Mutating a nanobody against a Glaciimonas Hpt domain-containing protein

The target is an Hpt domain-containing protein from an unclassified Glaciimonas.

Target sequence: MNLARNNEMDERAIDLDILREFVGDDADILKHFLGRFFDALRTGMLNMRSMILLEQWTEVSALVHTLKTSALAIGAVKFATLCGAIEKLAALPLTCESEIDPRKILIQELNRSFIDVENAVNDVLPLVAPRWSTNES

Starting nanobody, numbered sequentially rather than by an antibody scheme: EVQLLESGGGLVQPGGSLRLSCAASGRLSGALSVAWFRQAPGKERELVSEIFNDGSIDYADSVKGRFTISRDNSKNTLYLQMNSLKPEDTAVYYCNAFTAGRDPAGVYWGQGTLVTVSS

The two are predicted to dock like this:
Amino acid sequence: MNLARNNEMDERAIDLDILREFVGDDADILKHFLGRFFDALRTGMLNMRSMILLEQWTEVSALVHTLKTSALAIGAVKFATLCGAIEKLAALPLTCESEIDPRKILIQELNRSFIDVENAVNDVLPLVAPRWSTNES
Amino acid sequence: EVQLLESGGGLVQPGGSLRLSCAASGRLSGALSVAWFRQAPGKERELVSEIFNDGSIDYADSVKGRFTISRDNSKNTLYLQMNSLKPEDTAVYYCNAFTAGRDPAGVYWGQGTLVTVSS
């Protein structure tokens, strides 16, 4: 909303000013919906792992579309941009692959961006434990 | 856009019951959760109950056993059955839908309906 929106500063993993436009300035309400949006992103990332293993790229494309819109609600612009790029590549018909699959490169970048989002969310929600695996311990 | 409209509020004596309804006037599809919040005079808005798309339900401790949240997807409507009402339940009750950013906002609020519990 100020200089950060112009990308004149370091790109933030999230931007709570974006979320405040939708839910207001109440700290408990803000934390509630930040948690809900993050849970949606986390669940989507887990589901996408299965879809990629099964080579269900049409399903991946639809899923990252949903993740893109959720990420934009919390100002996770880098994550959303990666979702958009994956959405377009995953929707393309099967082609003769070169030695490197650009879809999988973008997925790796998305995973790194997700870690940044998770860390930023945890800075705001100290009781929200990072969930690297739902089946650990 | 999704618009939410609450109804069913009113004046009731302690121990009484009310049923709140929330109708969506746009299509409420793909919502990950729907919820009731309330705001008592001079207090912050607080979660009352939430029903998730997988069917799981959360209740605030203060309403457990007295309030029941439900949804009817065929009518695109959310309900809150409030029994054994107490004066501390007096508040404006808000319907809320969380669609996880289906539109840029992804979070939708109704205008609220007033519930007053007084003798």

Every structure and binding outcome here comes from computation, not experiment.

The first variant makes three mutations in the binder's CDR3: F98I, A100M and G101W. F98 lies against target F33, R36 and F37, A100 grazes the surface nearby, and the G101 backbone hydrogen-bonds to target T69. For predicted binding, the combination is highly detrimental. No reliable pose emerges, so the cause is unresolved, and the starting design remains the reference.

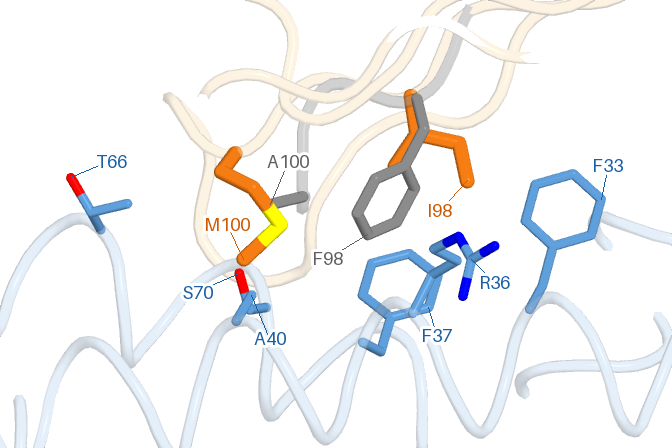
F98I and A100M are overlaid on the reference pose, with old side chains gray, new ones orange, and target residues, including F33, R36 and F37, blue. Throughout, dashed lines are the polar contacts of just the one model drawn; the text follows the consensus of the predictions, so the two can differ.

E50W and V107M replace a glutamate salt-bridged to target R36 and a valine nestled against target V23, F33 and F37. The pair is a large predicted loss for binding. The binder cannot be placed confidently; the lost charge pair or the added bulk could be responsible.

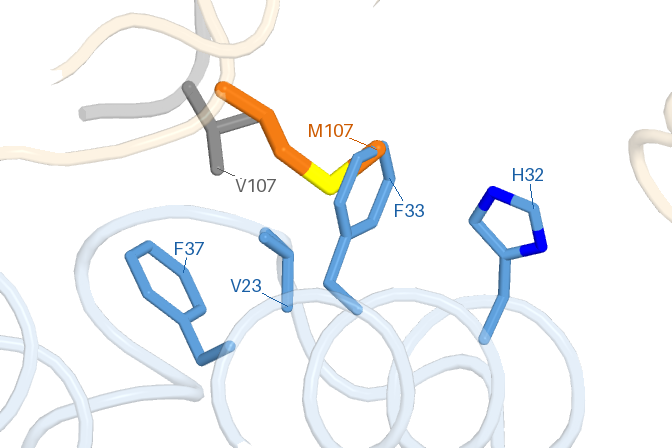
V107M is overlaid on the reference pose beside target V23, H32, F33 and F37.

Next come A31F and L32D in CDR1, with A105P in CDR3. A31 has no consistent contact, L32 brushes target A40, and A105 rests on target F22. Predicted binding is stronger, and this variant becomes the reference. P105 meets target F37 and T69, and binder R102 and D103 also engage T69. Proline may brace the loop, though the CDR1 mutations could contribute without steadily touching the target.

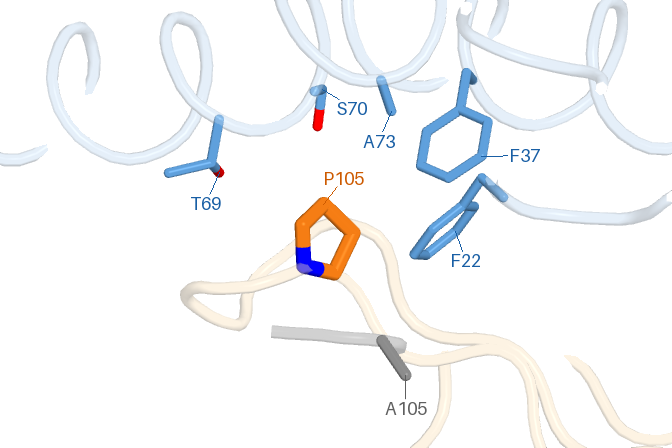
A105P appears near target F22, F37 and T69, with the old binder overlaid on the new pose.

F52Y, F98V and P105V alter two binder rings that touch target R36, along with the new proline. Applied to the reference, they strongly disfavor modelled binding. There is no dependable pose to inspect, but valine would plausibly cover less of target F33 and F37 than F98 does.

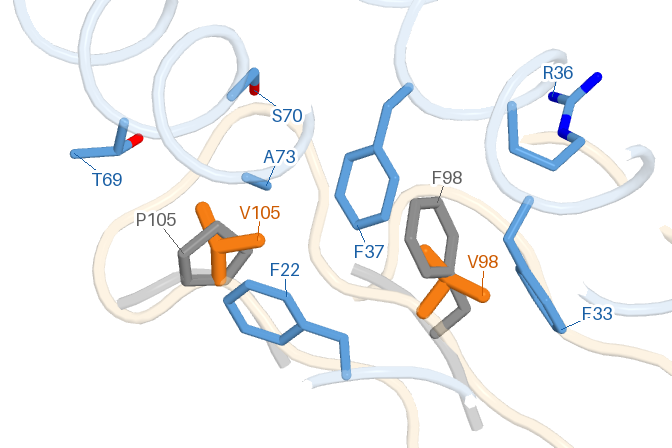
P105V and F98V are shown with target F22, F33, R36, F37 and T69.

T99I changes a binder residue with no regular target partner, while D103N removes the charge from one lying against target T69. The pair presumably makes the binder superior to the reference in predicted binding, and both mutations are carried forward. N103 only skims T69, while P105 gains target A73. The loop may settle differently, but neither mutation can be credited alone.

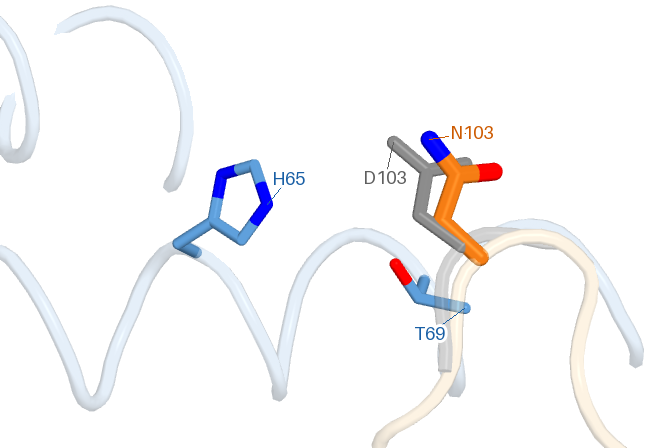
D103N is shown beside target H65 and T69.

F52M, F98V and G101S replace the two rings on target R36 and a glycine that now grazes target T66 and S70. My reading of the prediction is that they greatly weaken binding. No convincing pose results. F98V has now appeared in two poor variants, which casts suspicion on it without isolating it.

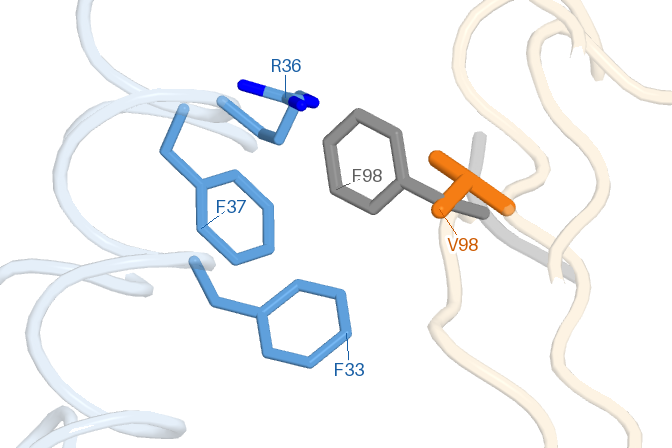
F98V is overlaid on the reference pose against target F33, R36 and F37.

A100P and V107L change two binder residues touching target F37. A100 also makes a backbone hydrogen bond to target S70, and V107 reaches target V23 and F33. As far as computed binding goes, the pair is detrimental. P100 keeps those contacts and adds target A40, while L107 trades target F37 for F22. Leucine may fit less neatly, though the contacts offer no clear explanation.

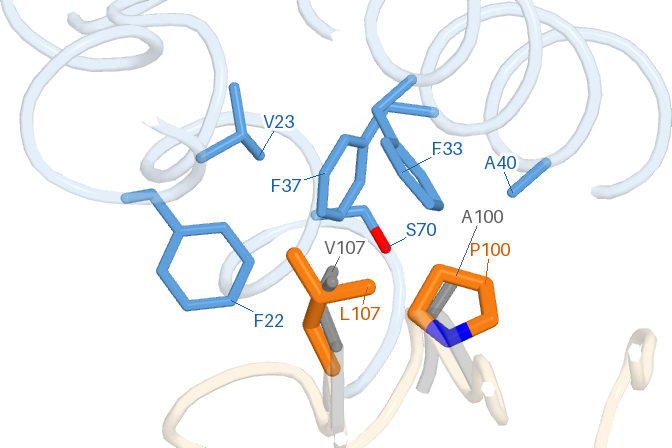
A100P and V107L are shown among target F22, V23, F33, F37, A40 and S70.

In F52Y, S56Q and P105G, the outgoing phenylalanine sits on target R36, the serine brushes target R131, and the proline now spans target F22, F37 and A73. This is a predicted loss for binding. Y52 stays on R36, Q56 has no lasting contact, and G105 scarcely reaches the proline's partners. Glycine probably sacrifices both packing and loop stiffness.

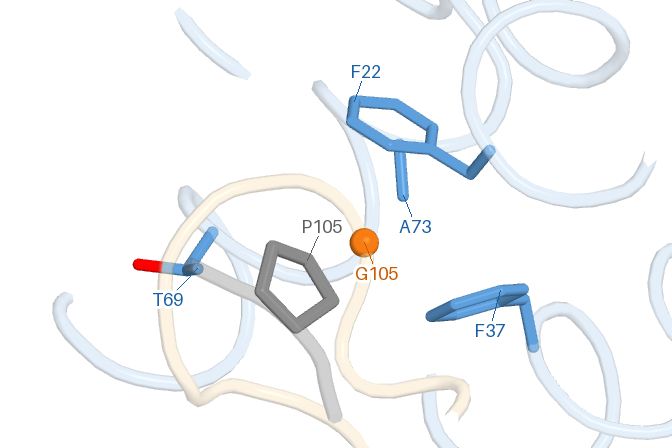
P105G is shown with target F22, F37, T69 and A73.

V34L and G101N alter a CDR1 valine without a steady target contact and the glycine near target T66 and S70. Modelled binding is weaker. N101 makes fuller contact with T66, so the contacts do not explain the result; perhaps the loop needs glycine's flexibility, or leucine disturbs the binder's own packing.

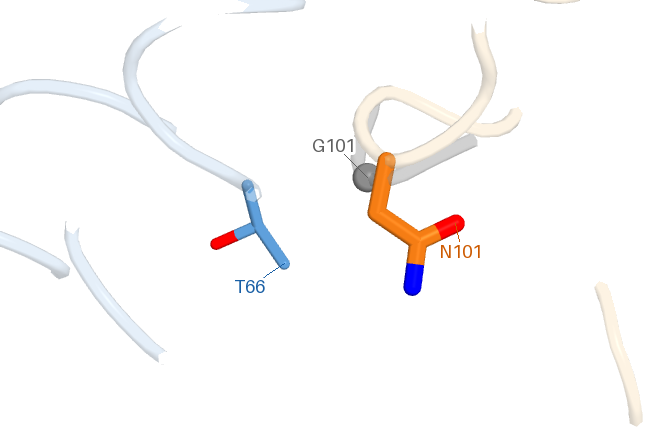
G101N is shown beside target T66.

N96F and A100M enlarge two CDR3 residues, the first touching target F33 and the second target F37 and S70. Applied to the reference, they are predicted to disfavor binding severely. F96 retains F33, and M100 spreads over target R36, F37 and A40, but the S70 hydrogen bond disappears and binder V107 loses target V23 and F33. The extra bulk seems to pry neighbouring contacts apart.

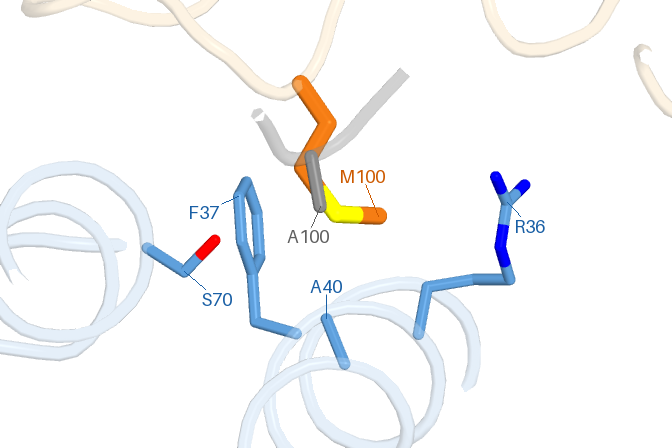
A100M is shown with target R36, F37, A40 and S70.

I99P and A100P put consecutive prolines in CDR3, replacing an isoleucine with no stable target partner and the alanine bonded to target S70. The result is expected to bind far less well than the reference. P100 touches target A40 but lacks that bond, while binder P105 loses target F37 and W109 loses target I29. P100 keeps the bond in the earlier A100P variant, so the paired prolines may overconstrain the backbone.

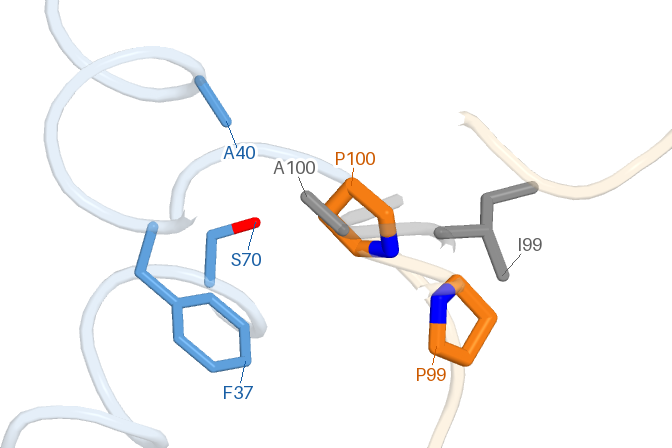
I99P and A100P are shown near target F37, A40 and S70.

F52W enlarges the ring on target R36, and N103R lengthens a residue that skims target T69. From the prediction, I expect much weaker binding. W52 adds target D39 and R103 settles against T69, while binder R45 loses its backbone hydrogen bond to target D26. These modest changes do not readily account for so large a drop.

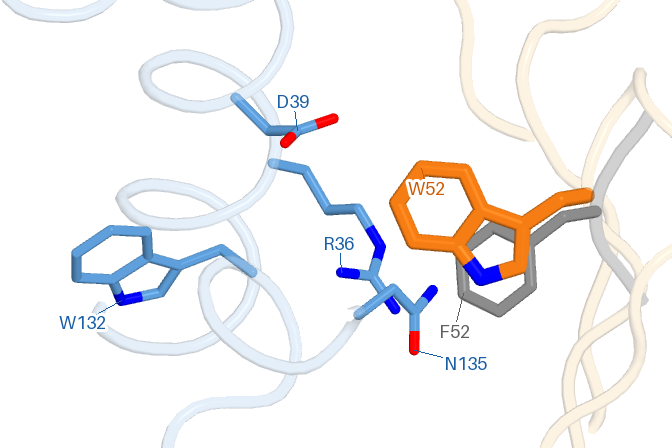
F52W is shown with target R36, D39, W132 and N135.

S56Y and V107A enlarge the serine near target R131 and trim the valine on target V23, F33 and F37. For modelled binding, this is very detrimental. Y56 leans on R131, but A107 retains only F33. Alanine probably leaves the hydrophobic patch underfilled.

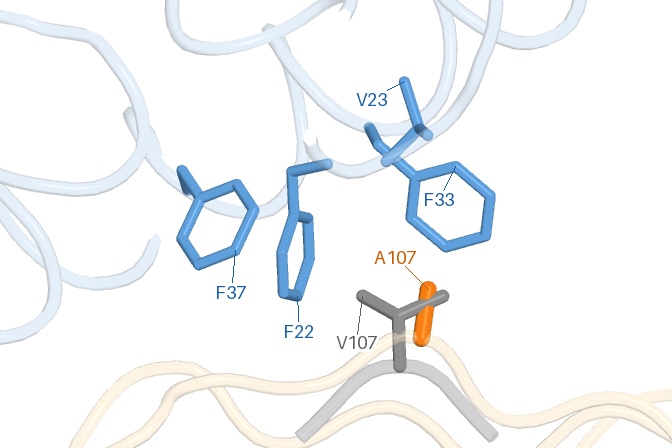
V107A is shown against target F22, V23, F33 and F37.

S56T and R102S change residues that lightly touch target R131 and T69, respectively. The pair is predicted to be roughly binding-neutral, and the reference stays. T56 has no persistent contact, and S102 makes a backbone hydrogen bond to T69. Neither original side chain appears essential.

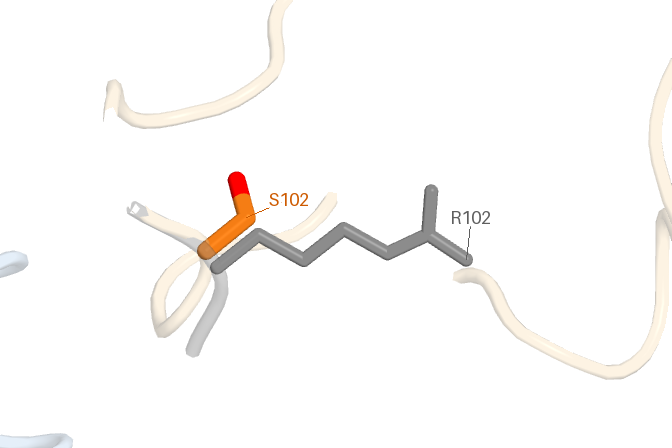
R102S is shown with no target residue close enough to draw.

S56D, A100M and P105M replace the serine near target R131 and two compact residues on target F37. Computed binding is much weaker. Without a trustworthy pose, I can only suggest that the methionines crowd the loop; every variant containing A100M has fared badly, always alongside other mutations.

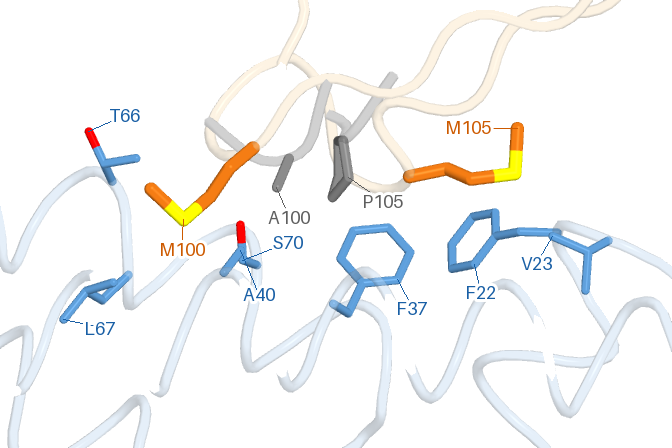
A100M and P105M are shown with target residues including F22, F37, A40 and S70.

F98D and P104D put acids in place of the ring on target F33, R36 and F37 and a proline with no steady target contact. They strongly disfavor predicted binding. The pose shifts: D98 keeps F33 and forms a salt bridge with R36 but loses F37, and binder P105 leaves target F22. A charge pair apparently cannot replace broad aromatic packing, although P104D may also unsettle the loop.

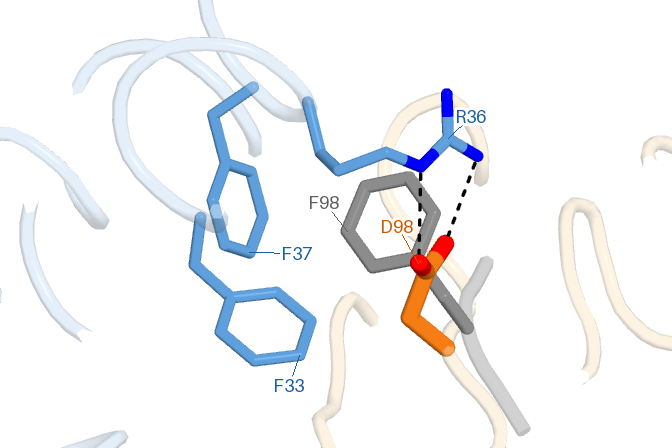
F98D is shown with target F33, R36 and F37.

The best design carries A31F, L32D, T99I, D103N and A105P. It is predicted to bind far better than the start, with moderate confidence in the modelled interface.

Final sequence: EVQLLESGGGLVQPGGSLRLSCAASGRLSGFDSVAWFRQAPGKERELVSEIFNDGSIDYADSVKGRFTISRDNSKNTLYLQMNSLKPEDTAVYYCNAFIAGRNPPGVYWGQGTLVTVSS

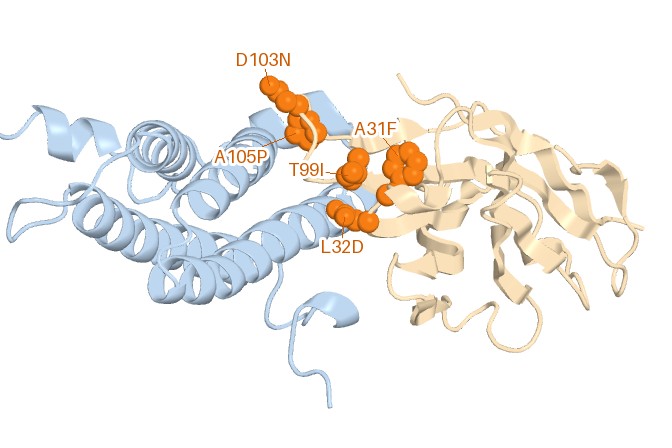
The whole complex shows the target in pale blue, the binder in pale orange, and side chains that differ from the start as orange spheres.

The predictions favor a binder that covers the target's hydrophobic helical surface with closely sized side chains. In CDR3, that means aromatic F98 across target F33, R36 and F37, and medium-sized V107 against target V23, F33 and F37. They also favor a small A100, its backbone bonded to target S70, and a rigid P105 against target F22, F37 and A73. These preferences are inferred from mutations made in groups.

In CDR2, the favored arrangement meets target R36 with acidic E50 and the ring of F52. Binder N96 and the unvaried framework residues F37, R45, L47 and W109 together cover target I29, H32 and F33. Binder positions 56 and 102 appear to tolerate small polar residues.

The predictions argue against shrinking binder residues 98, 105 or 107, adding bulk at 96 and 100, or placing prolines at both 99 and 100. They favor keeping the central packing intact over gaining contacts at its edge.